# Designing a minibinder against a DUF4242 domain-containing protein

The target is a DUF4242 domain-containing protein from Gammaproteobacteria.

Target sequence: MMKNYMVAHTFKSEEHRSKHFEASSQLTPEYMREHMKNDSASFQMNWGNPDEMVTYCWWKAESPAAILEMLGEMAELYHNDIKEMPLVANVAD

Starting binder: SRQLERLRERVRDSEPLRKFLARVERFLDEVRRTGKYTPRQIRNRVEAMLFQLKVVRPDLVSEEFVEMVRRYAEEVIEELQ

Predicted structure:
């Protein structure tokens, strides 16, 4: 059963942040839609500020472990705070 | 599996590579168990895993290692067809 999760990725260091942005700059929304999902976890959205040491992601997933598995080695760049968000109000057009 | 045994020997002395291989193995076990993935989807996920490793530990990712992982994925794809 897929649930909504908010993931706060706190970069472990400036070097880890640099690796994150280098990797993410090579990704298109189309690529991420195709490759950042499986039956257990599906990446939905990221919110970030490049001047900050944290970035936030919305995932639909069966569990926090499913999210970490999809992230693979990239999860090692961050301290990961994964919280289930059962209540959603979306007012976007 | 012939490719998995070769990989296990190749990564024996490297904890990061052993962890990576375990992730690949878990995915390919899911592929076998569920039967829900096309060959294209299997290849794409394996390439994404290799990309992730290259970002975090480029020092550990040789062309030889990449090819060994790809061969393992292809062995599983052939097994399912």
């Amino acid at each position: 059963m897929m649930k909504n999760y908010m993931v706060a990725h706190t970069f472990k260091s400036e070097e880890h942040r640099s690796k994150h942005f280098e990797a993410s700059s090579q990704l298109t929304p189309e690529y991420m839609r195709e490759h950042m999902k499986n039956d257990s976890a599906s990446f939905q959205m990221n919110w970030g500020n490049p001047d900050e040491m944290v970035t936030y992601c919305w995932w639909k997933a069966e569990s926090p472990a499913a999210i970490l598995e999809m992230l693979g080695e990239m999860a090692e760049l961050y301290h990961n705070d994964i919280k289930e968000m059962p209540l959603v109000a979306n007012v976007a057009d | 599996s012939r490719q998995l045994e070769r990989l296990r020997e190749r990564v024996r002395d490297s904890e990061p590579l052993r962890k990576f291989l375990a992730r690949v193995e878990r995915f390919l076990d899911e592929v076998r168990r569920t039967g829900k993935y096309t060959p294209r989807q299997i290849r794409n996920r394996v390439e994404a895993m290799l990309f992730q490793l290259k970002v975090v530990r480029p020092d550990l990712v040789s062309e030889e290692f990449v090819e060994m992982v790809r061969r393992y994925a292809e062995e599983v794809i052939e097994e399912l067809q």

Every structure and binding outcome here is computed, and none is measured.

## 1. R23V/K36R/R40N/R45P

In binder helix 2, Arg23 forms a salt bridge with target Glu73. In helix 3, Arg45 hydrogen-bonds to the backbone of target Met70. Loop residue Lys36 and helix 3 residue Arg40 graze target Asp39 and Glu34, respectively.

This mutant is predicted to fall far short of the starting design, which remains the running best. No reliable binding mode emerges. Losing the arginine contacts may contribute, but the substitutions cannot be judged separately.

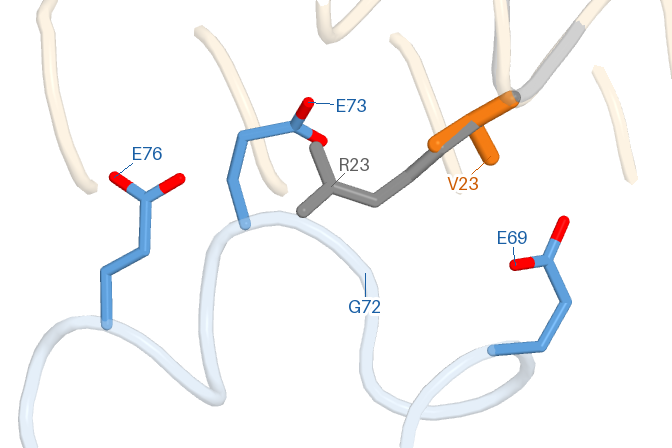
R23V, overlaid on the earlier pose, with the old side chain gray, the new one orange, and target Glu69, Gly72, Glu73 and Glu76 blue. In every panel, a dashed line is a polar contact in that particular model; the text follows the consensus of the predictions, so the two can differ.

## 2. V46P

Binder Val46, in helix 3, has no lasting contact with the target.

V46P likely makes a much tighter binder than the running best, and is carried forward. Proline makes no lasting contact either, but binder Ala48 now meets target His35 and Phe51 meets target Leu27, while Val56 leaves target Met74. Proline often bends helices, so it may act by repositioning its neighbors.

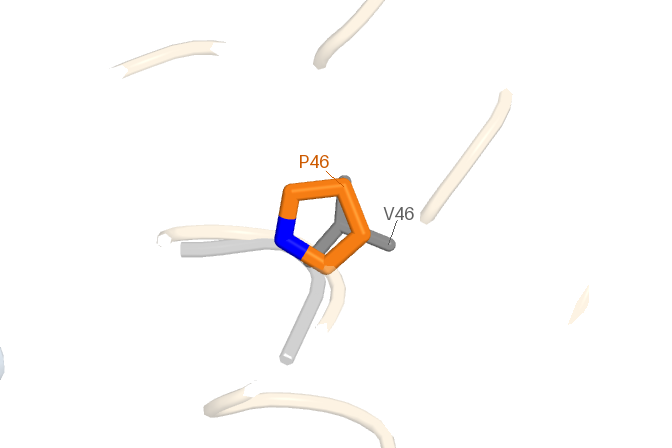
V46P, with no target residue close enough to draw.

## 3. F20Y/R26L/L53V/V55M

In binder helix 2, Phe20 brushes target Glu73 and Arg26 pairs with target Glu69. In helix 3, Leu53 rests on target Glu73, and Val55 on target Lys19, Ala23 and Met74.

Relative to the running best, predicted binding deteriorates sharply. The binder's placement is uncertain, so contacts cannot identify the cause.

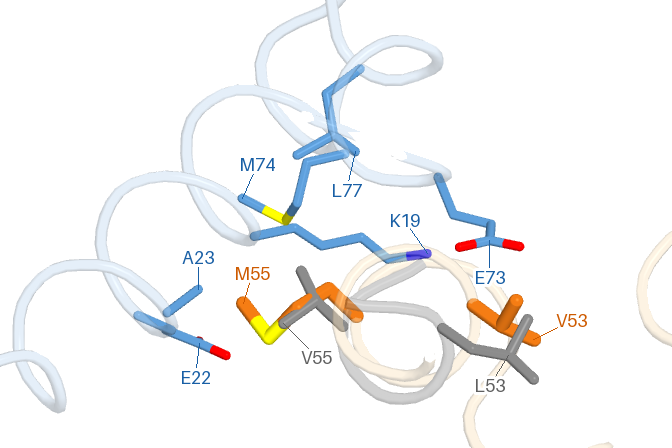
V55M and L53V, overlaid on the earlier pose, with target Lys19, Glu22, Ala23, Glu73, Met74 and Leu77.

## 4. K19R

The binder's own Lys19, in helix 2, has no consistent target partner.

The binder with K19R is predicted to underperform the running best by a wide margin. Arginine skims target Glu73, and binder Val56 regains target Met74. These small changes do not explain so large a loss.

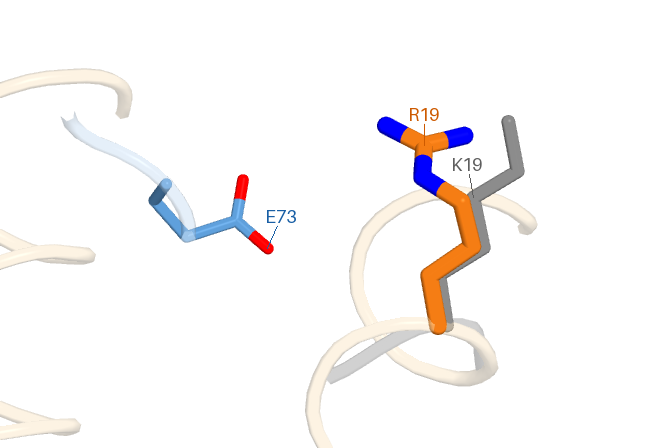
K19R beside target Glu73.

## 5. Q52A

Binder Gln52, in helix 3, hydrogen-bonds to the backbone of target Met70 and Leu71 and lies against Met74.

Q52A likely makes a much looser binder than the running best. Alanine keeps the packing, but its methyl group cannot form hydrogen bonds. Their loss probably matters here because no new contact compensates.

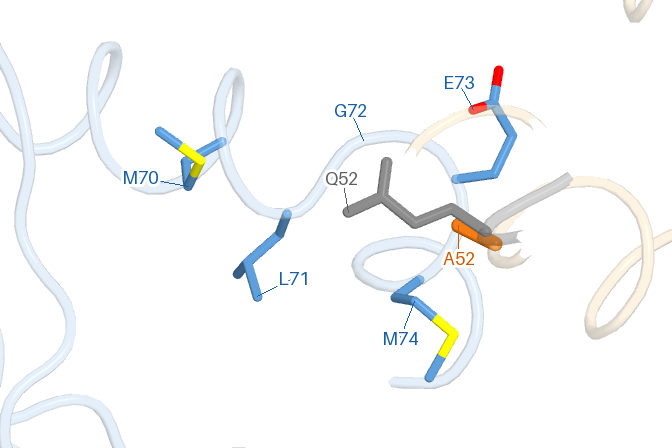
Q52A with target Met70, Leu71 and Met74.

## 6. R26Y

Binder Arg26 forms a salt bridge from helix 2 to target Glu69.

With R26Y, computed binding deteriorates relative to the running best. Tyrosine finds no stable partner. Binder Arg23 picks up a bridge to target Glu69, but that apparently does not replace a positive charge at position 26.

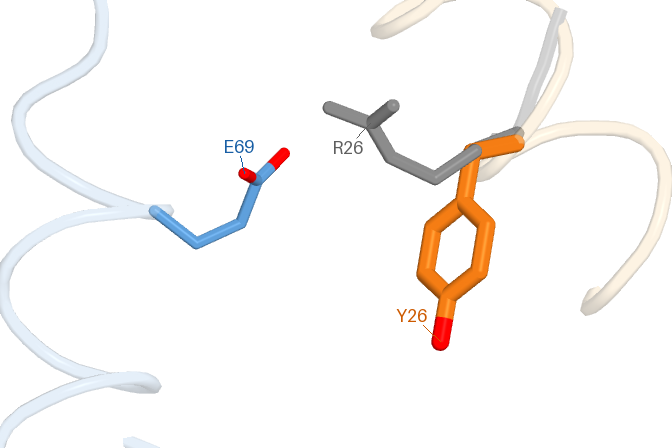
R26Y near target Glu69.

## 7. R45F

In the running best, helix 3 residue Arg45 only brushes target Lys37 and Asn38.

The binder with R45F is expected to underperform the running best. Phenylalanine settles against target Met70, and binder Tyr37 gains contacts with target Asn38 and Asp39. However, binder Ala48 leaves target His35, and binder Arg23 and Gln52 lose hydrogen bonds to the backbone of target Glu69 and Leu71. The ring may gain its packing at the expense of the wider fit.

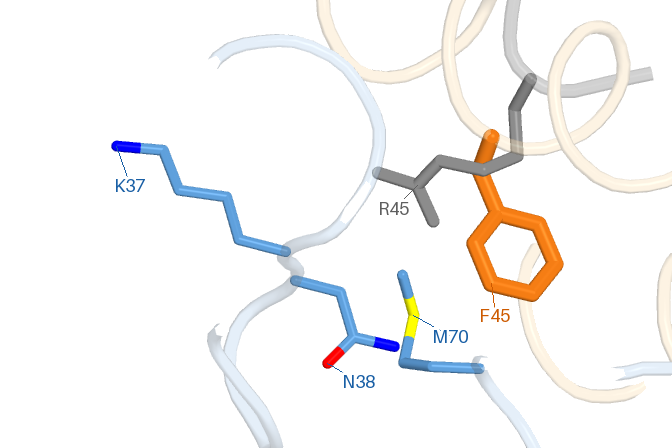
R45F with target Lys37, Asn38 and Met70.

## 8. V55F

Binder Val55, in helix 3, nestles among target Lys19, Ala23 and Met74.

V55F likely makes the binder far looser than the running best. The ring lies instead against target Glu22, Ala23 and Gln26, while binder Phe51 loses target Ala23. Phenylalanine seems too large for valine's niche and may crowd the ring one helical turn away.

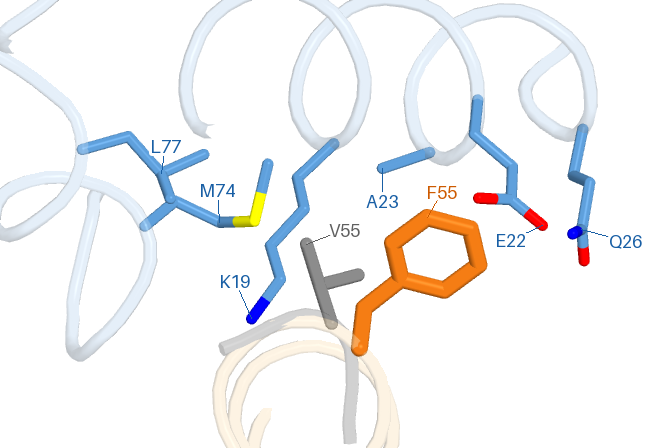
V55F among target Lys19, Glu22, Ala23, Gln26 and Met74.

## 9. A48Q

Binder Ala48, in helix 3, sits against target His35.

Relative to the running best, modelled binding weakens with A48Q. Glutamine only grazes target Tyr31, His35 and Met36, and binder Asn44 loses a hydrogen bond to target Glu34. A small side chain probably lets the helix sit more snugly.

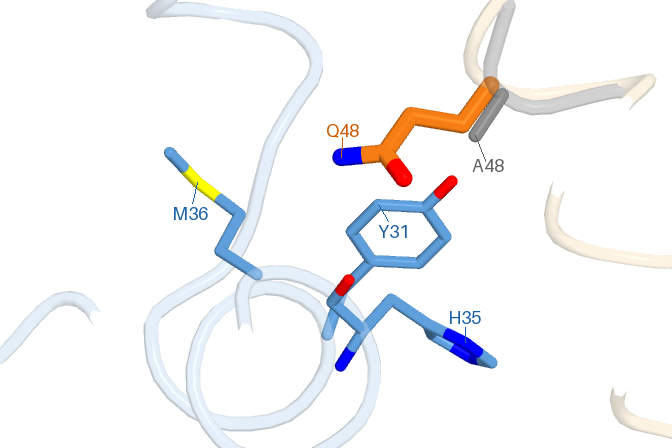
A48Q with target Tyr31, His35 and Met36.

## 10. V56M

Binder Val56, at the end of helix 3, contacts target Glu73, Glu76 and Leu77, and its backbone hydrogen-bonds to target Lys19.

The binder with V56M is predicted to outbind the running best, so V56M joins V46P. Methionine lies against target Glu73, Met74 and Leu77, without that hydrogen bond. Its flexible, nonpolar chain may fit this partly hydrophobic patch better. Distant gains could also help: binder Tyr37 engages target Asn38 and Asp39, and binder Asn44 hydrogen-bonds to target His35.

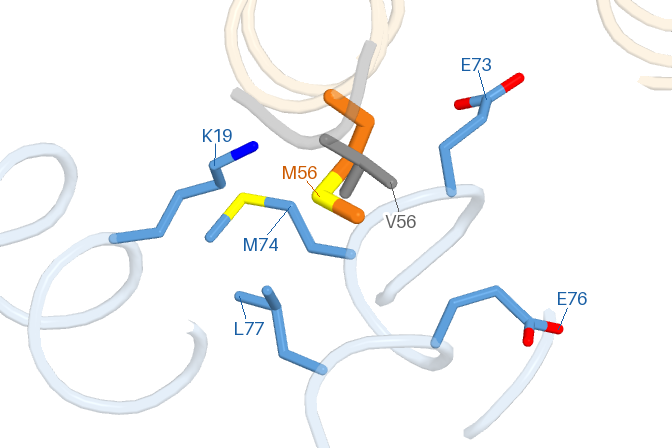
V56M with target Lys19, Glu73, Met74, Glu76 and Leu77.

## 11. E30R

Binder Glu30, in helix 2, lies near target Asp39, another negative charge.

E30R likely makes the binder neither appreciably tighter nor looser, and the running best stands. Arginine forms a salt bridge with target Asp39, and binder Tyr37 gains a hydrogen bond to it, but binder Lys36 loses its own bridge there. Trading partners may bring little net benefit.

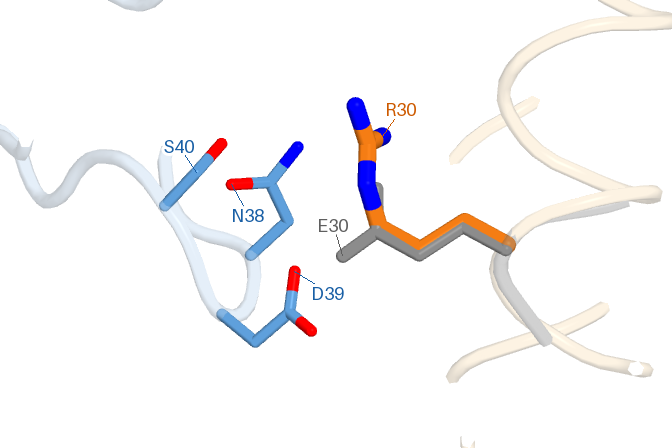
E30R beside target Asn38, Asp39 and Ser40.

## 12. Y37R/R40K/F51L/V55D

Binder loop residue Tyr37 contacts target Asn38 and Asp39. In helix 3, Arg40 pairs with target Glu34, Phe51 covers target Ala23, Gln26 and Leu27, and Val55 meets target Lys19, Ala23 and Met74.

Predicted binding deteriorates greatly relative to the running best, and no dependable complex emerges. Shrinking Phe51 and putting a charge in Val55's largely nonpolar niche are plausible causes, though neither is isolated.

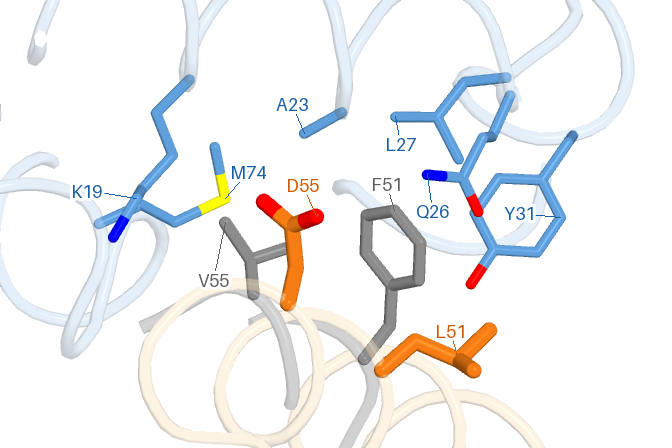
F51L and V55D, overlaid on the earlier pose, with target Lys19, Ala23, Gln26, Leu27 and Met74.

## 13. E30R/M49Q/Q52A/R57Y

Binder Glu30 still faces target Asp39. In helix 3, Met49 grazes target Glu73, and Gln52 bonds to the backbone of target Met70 and Leu71. Arg57, in the binder loop beyond, has no regular partner.

This mutant is predicted to outbind the running best, and all four substitutions are carried forward. Arg30 bridges to target Asp39 and Glu62. Tyr57 lies against target Glu73 and Glu76, hydrogen-bonding to the latter. Gln49 remains peripheral, and Ala52 keeps only target Met74. Binder Phe20 also gains packing against target Glu73, and Arg23 a bridge to target Glu69.

Earlier, E30R alone is about neutral and Q52A alone very costly. The new contacts may offset glutamine's lost hydrogen bonds, but no single substitution can take the credit.

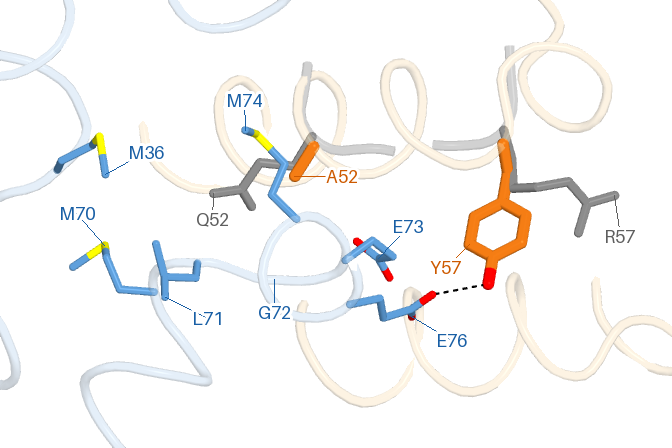
Q52A and R57Y with target Met70, Leu71, Glu73, Met74 and Glu76.

## 14. K19R

Binder Lys19, in helix 2, now lightly touches target Glu73.

K19R likely makes a looser binder than the running best. Arginine forms a salt bridge with target Glu73, but binder Phe20 and Leu53 lose their packing there, and Arg23 loses its bridge to target Glu69. Competition for the glutamate may contribute, although it would not explain the loss in mutant 4.

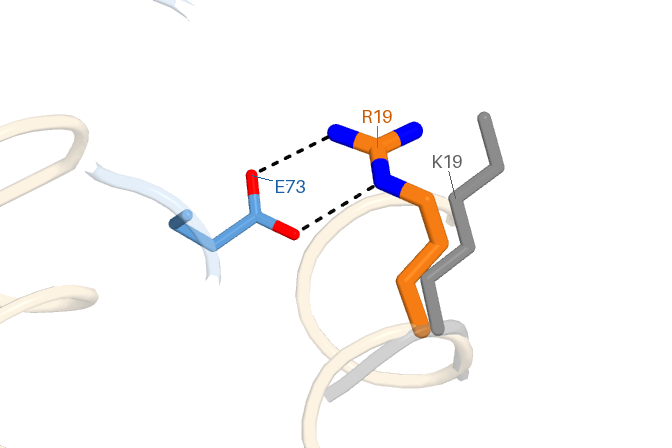
K19R with target Glu73.

## 15. R26K/Y37L/F51L/L53K

Binder Arg26, in helix 2, pairs with target Glu69, and loop residue Tyr37 hydrogen-bonds to target Asp39. In helix 3, Phe51 covers target Ala23, Gln26, Leu27 and Met74, while Leu53 rests on target Glu73.

Relative to the running best, computed binding falls steeply. The binder cannot be placed reliably. Disturbed nonpolar packing is one possibility, but the individual effects are unresolved.

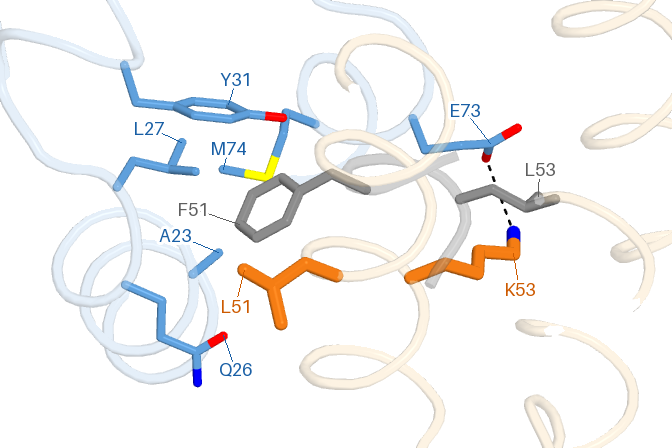
F51L and L53K with target Ala23, Gln26, Leu27, Glu73 and Met74.

## 16. R45I

Binder Arg45, in helix 3, now hydrogen-bonds to the backbone of target His35 and Met70 and leans on the latter.

The binder with R45I is expected to underperform the running best. Isoleucine contacts target Asn38 and Met70, and binder Asn44 and Gln49 gain hydrogen bonds to the target backbone, but Phe20 loses target Glu73. As with phenylalanine, nonpolar packing seems a poor replacement for arginine's reach and polar tip.

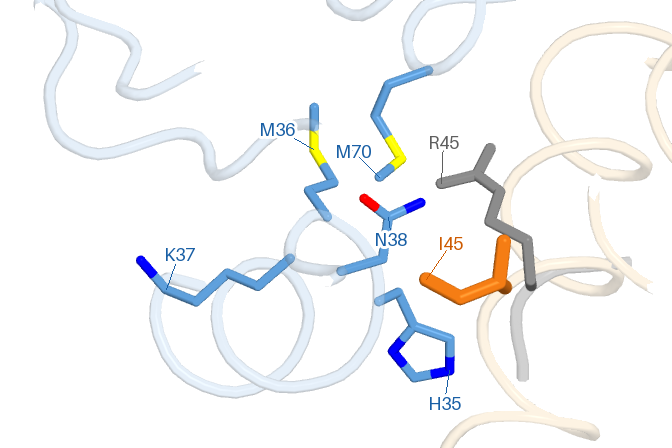
R45I with target His35, Asn38 and Met70.

## 17. R30I

Binder Arg30, in helix 2, forms salt bridges with target Asp39 and Glu62.

R30I likely loosens binding relative to the running best. Isoleucine holds no lasting contact, binder Phe20 leaves target Glu73, and Arg23 loses its bridge to target Glu69. Arginine may matter more here than in mutant 11 because it now also reaches target Glu62.

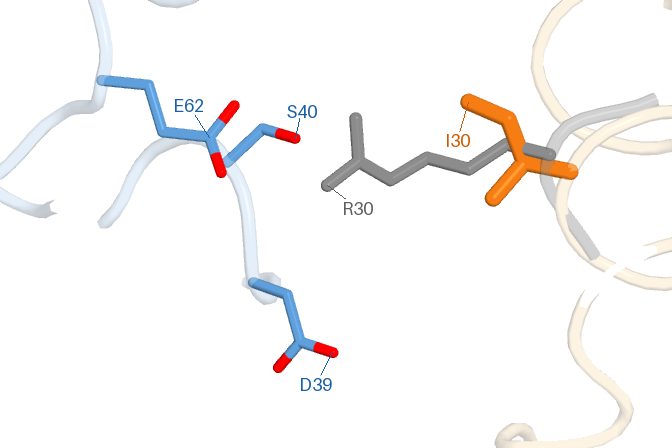
R30I near target Asp39, Ser40 and Glu62.

## 18. F51W/A52Y/L53E/M56Y

Along binder helix 3, Phe51 covers the patch around target Ala23, Ala52 meets target Met74, Leu53 meets target Glu73, and Met56 contacts target Glu73, Glu76 and Leu77.

Modelled binding deteriorates severely relative to the running best, with no trustworthy arrangement of the partners. Larger rings may overcrowd this face, and Glu53 may repel target Glu73, but these effects cannot be separated.

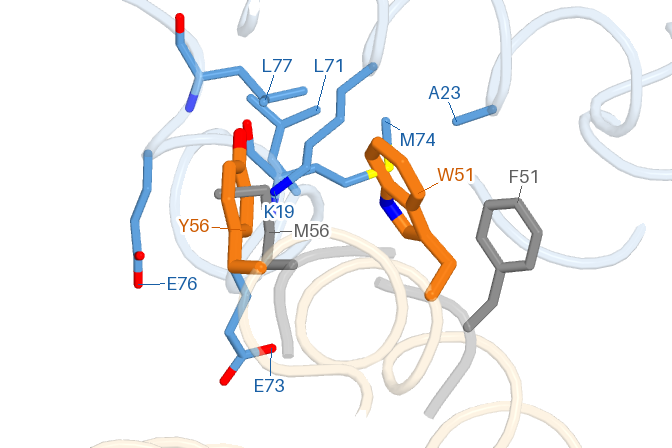
F51W and M56Y, overlaid on the earlier pose, with target Ala23, Glu73, Met74, Glu76 and Leu77.

## 19. F20Y/A48P/L53F/M56Y

Binder Phe20, in helix 2, and Leu53 and Met56, in helix 3, all lie against target Glu73. Ala48, also in helix 3, meets target His35.

This mutant is predicted to trail far behind the running best, and its position on the target is unresolved. Another proline might distort helix 3, or the added bulk might not fit, but neither is tested alone.

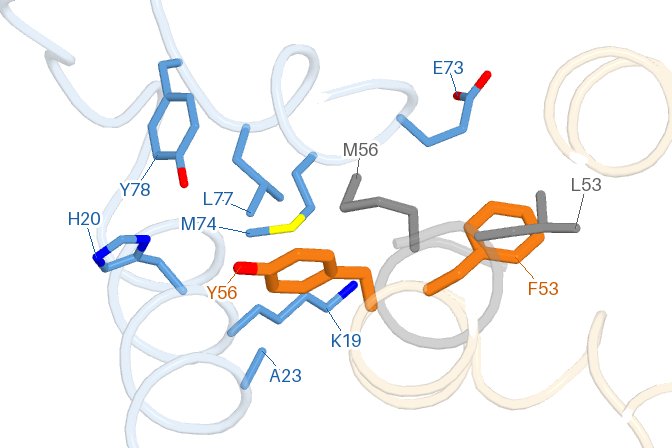
M56Y and L53F with target Lys19, Glu73, Met74 and Leu77.

## What this target wants from a binder

The overall best is mutant 13, which carries E30R/V46P/M49Q/Q52A/V56M/R57Y and is predicted to bind far better than the starting design.

Final binder: SRQLERLRERVRDSEPLRKFLARVERFLDRVRRTGKYTPRQIRNRPEAQLFALKVMYPDLVSEEFVEMVRRYAEEVIEELQ

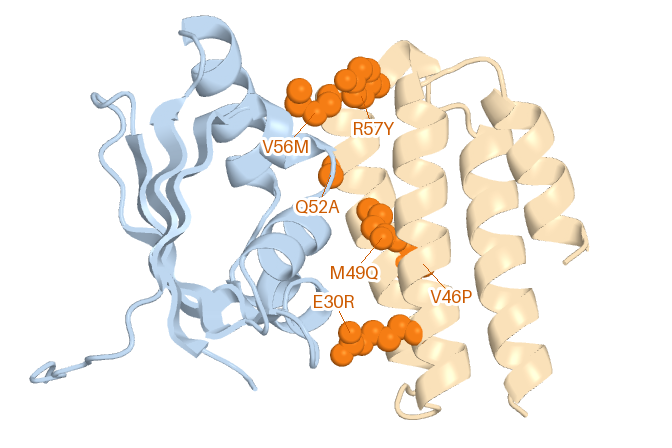
The final complex, with the target pale blue, the binder pale orange, and side chains that differ from the start as orange spheres.

The predictions favor a closely fitted, nonpolar face on binder helix 3. Small Ala48 suits target His35, while aromatic Phe51 and compact Val55 cover the patch around target Ala23 and Met74. Leu53 meets target Glu73, and flexible Met56 reaches target Leu77. Pro46 brings a large predicted gain, apparently indirectly.

Around this face, they favor arginines opposite the target's acids: Arg23 and Arg26 at target Glu69, Arg23 also at target Glu73, Arg30 at target Asp39 and Glu62, and Arg40 at target Glu34. Binder position 45 prefers long, hydrogen-bonding arginine to phenylalanine or isoleucine. Binder Tyr37 and Tyr57 add hydrogen bonds to target acids, although they, like Arg23, Arg40, Phe51 and Leu53, are never tested singly.

The predictions argue against larger side chains at binder positions 48 and 55, arginine at 19, and uncharged replacements for Arg26 or Arg30. They disfavor removing Gln52's hydrogen bonds without compensating changes. A new salt bridge does not by itself ensure better predicted binding, so each added contact should be weighed against those it displaces.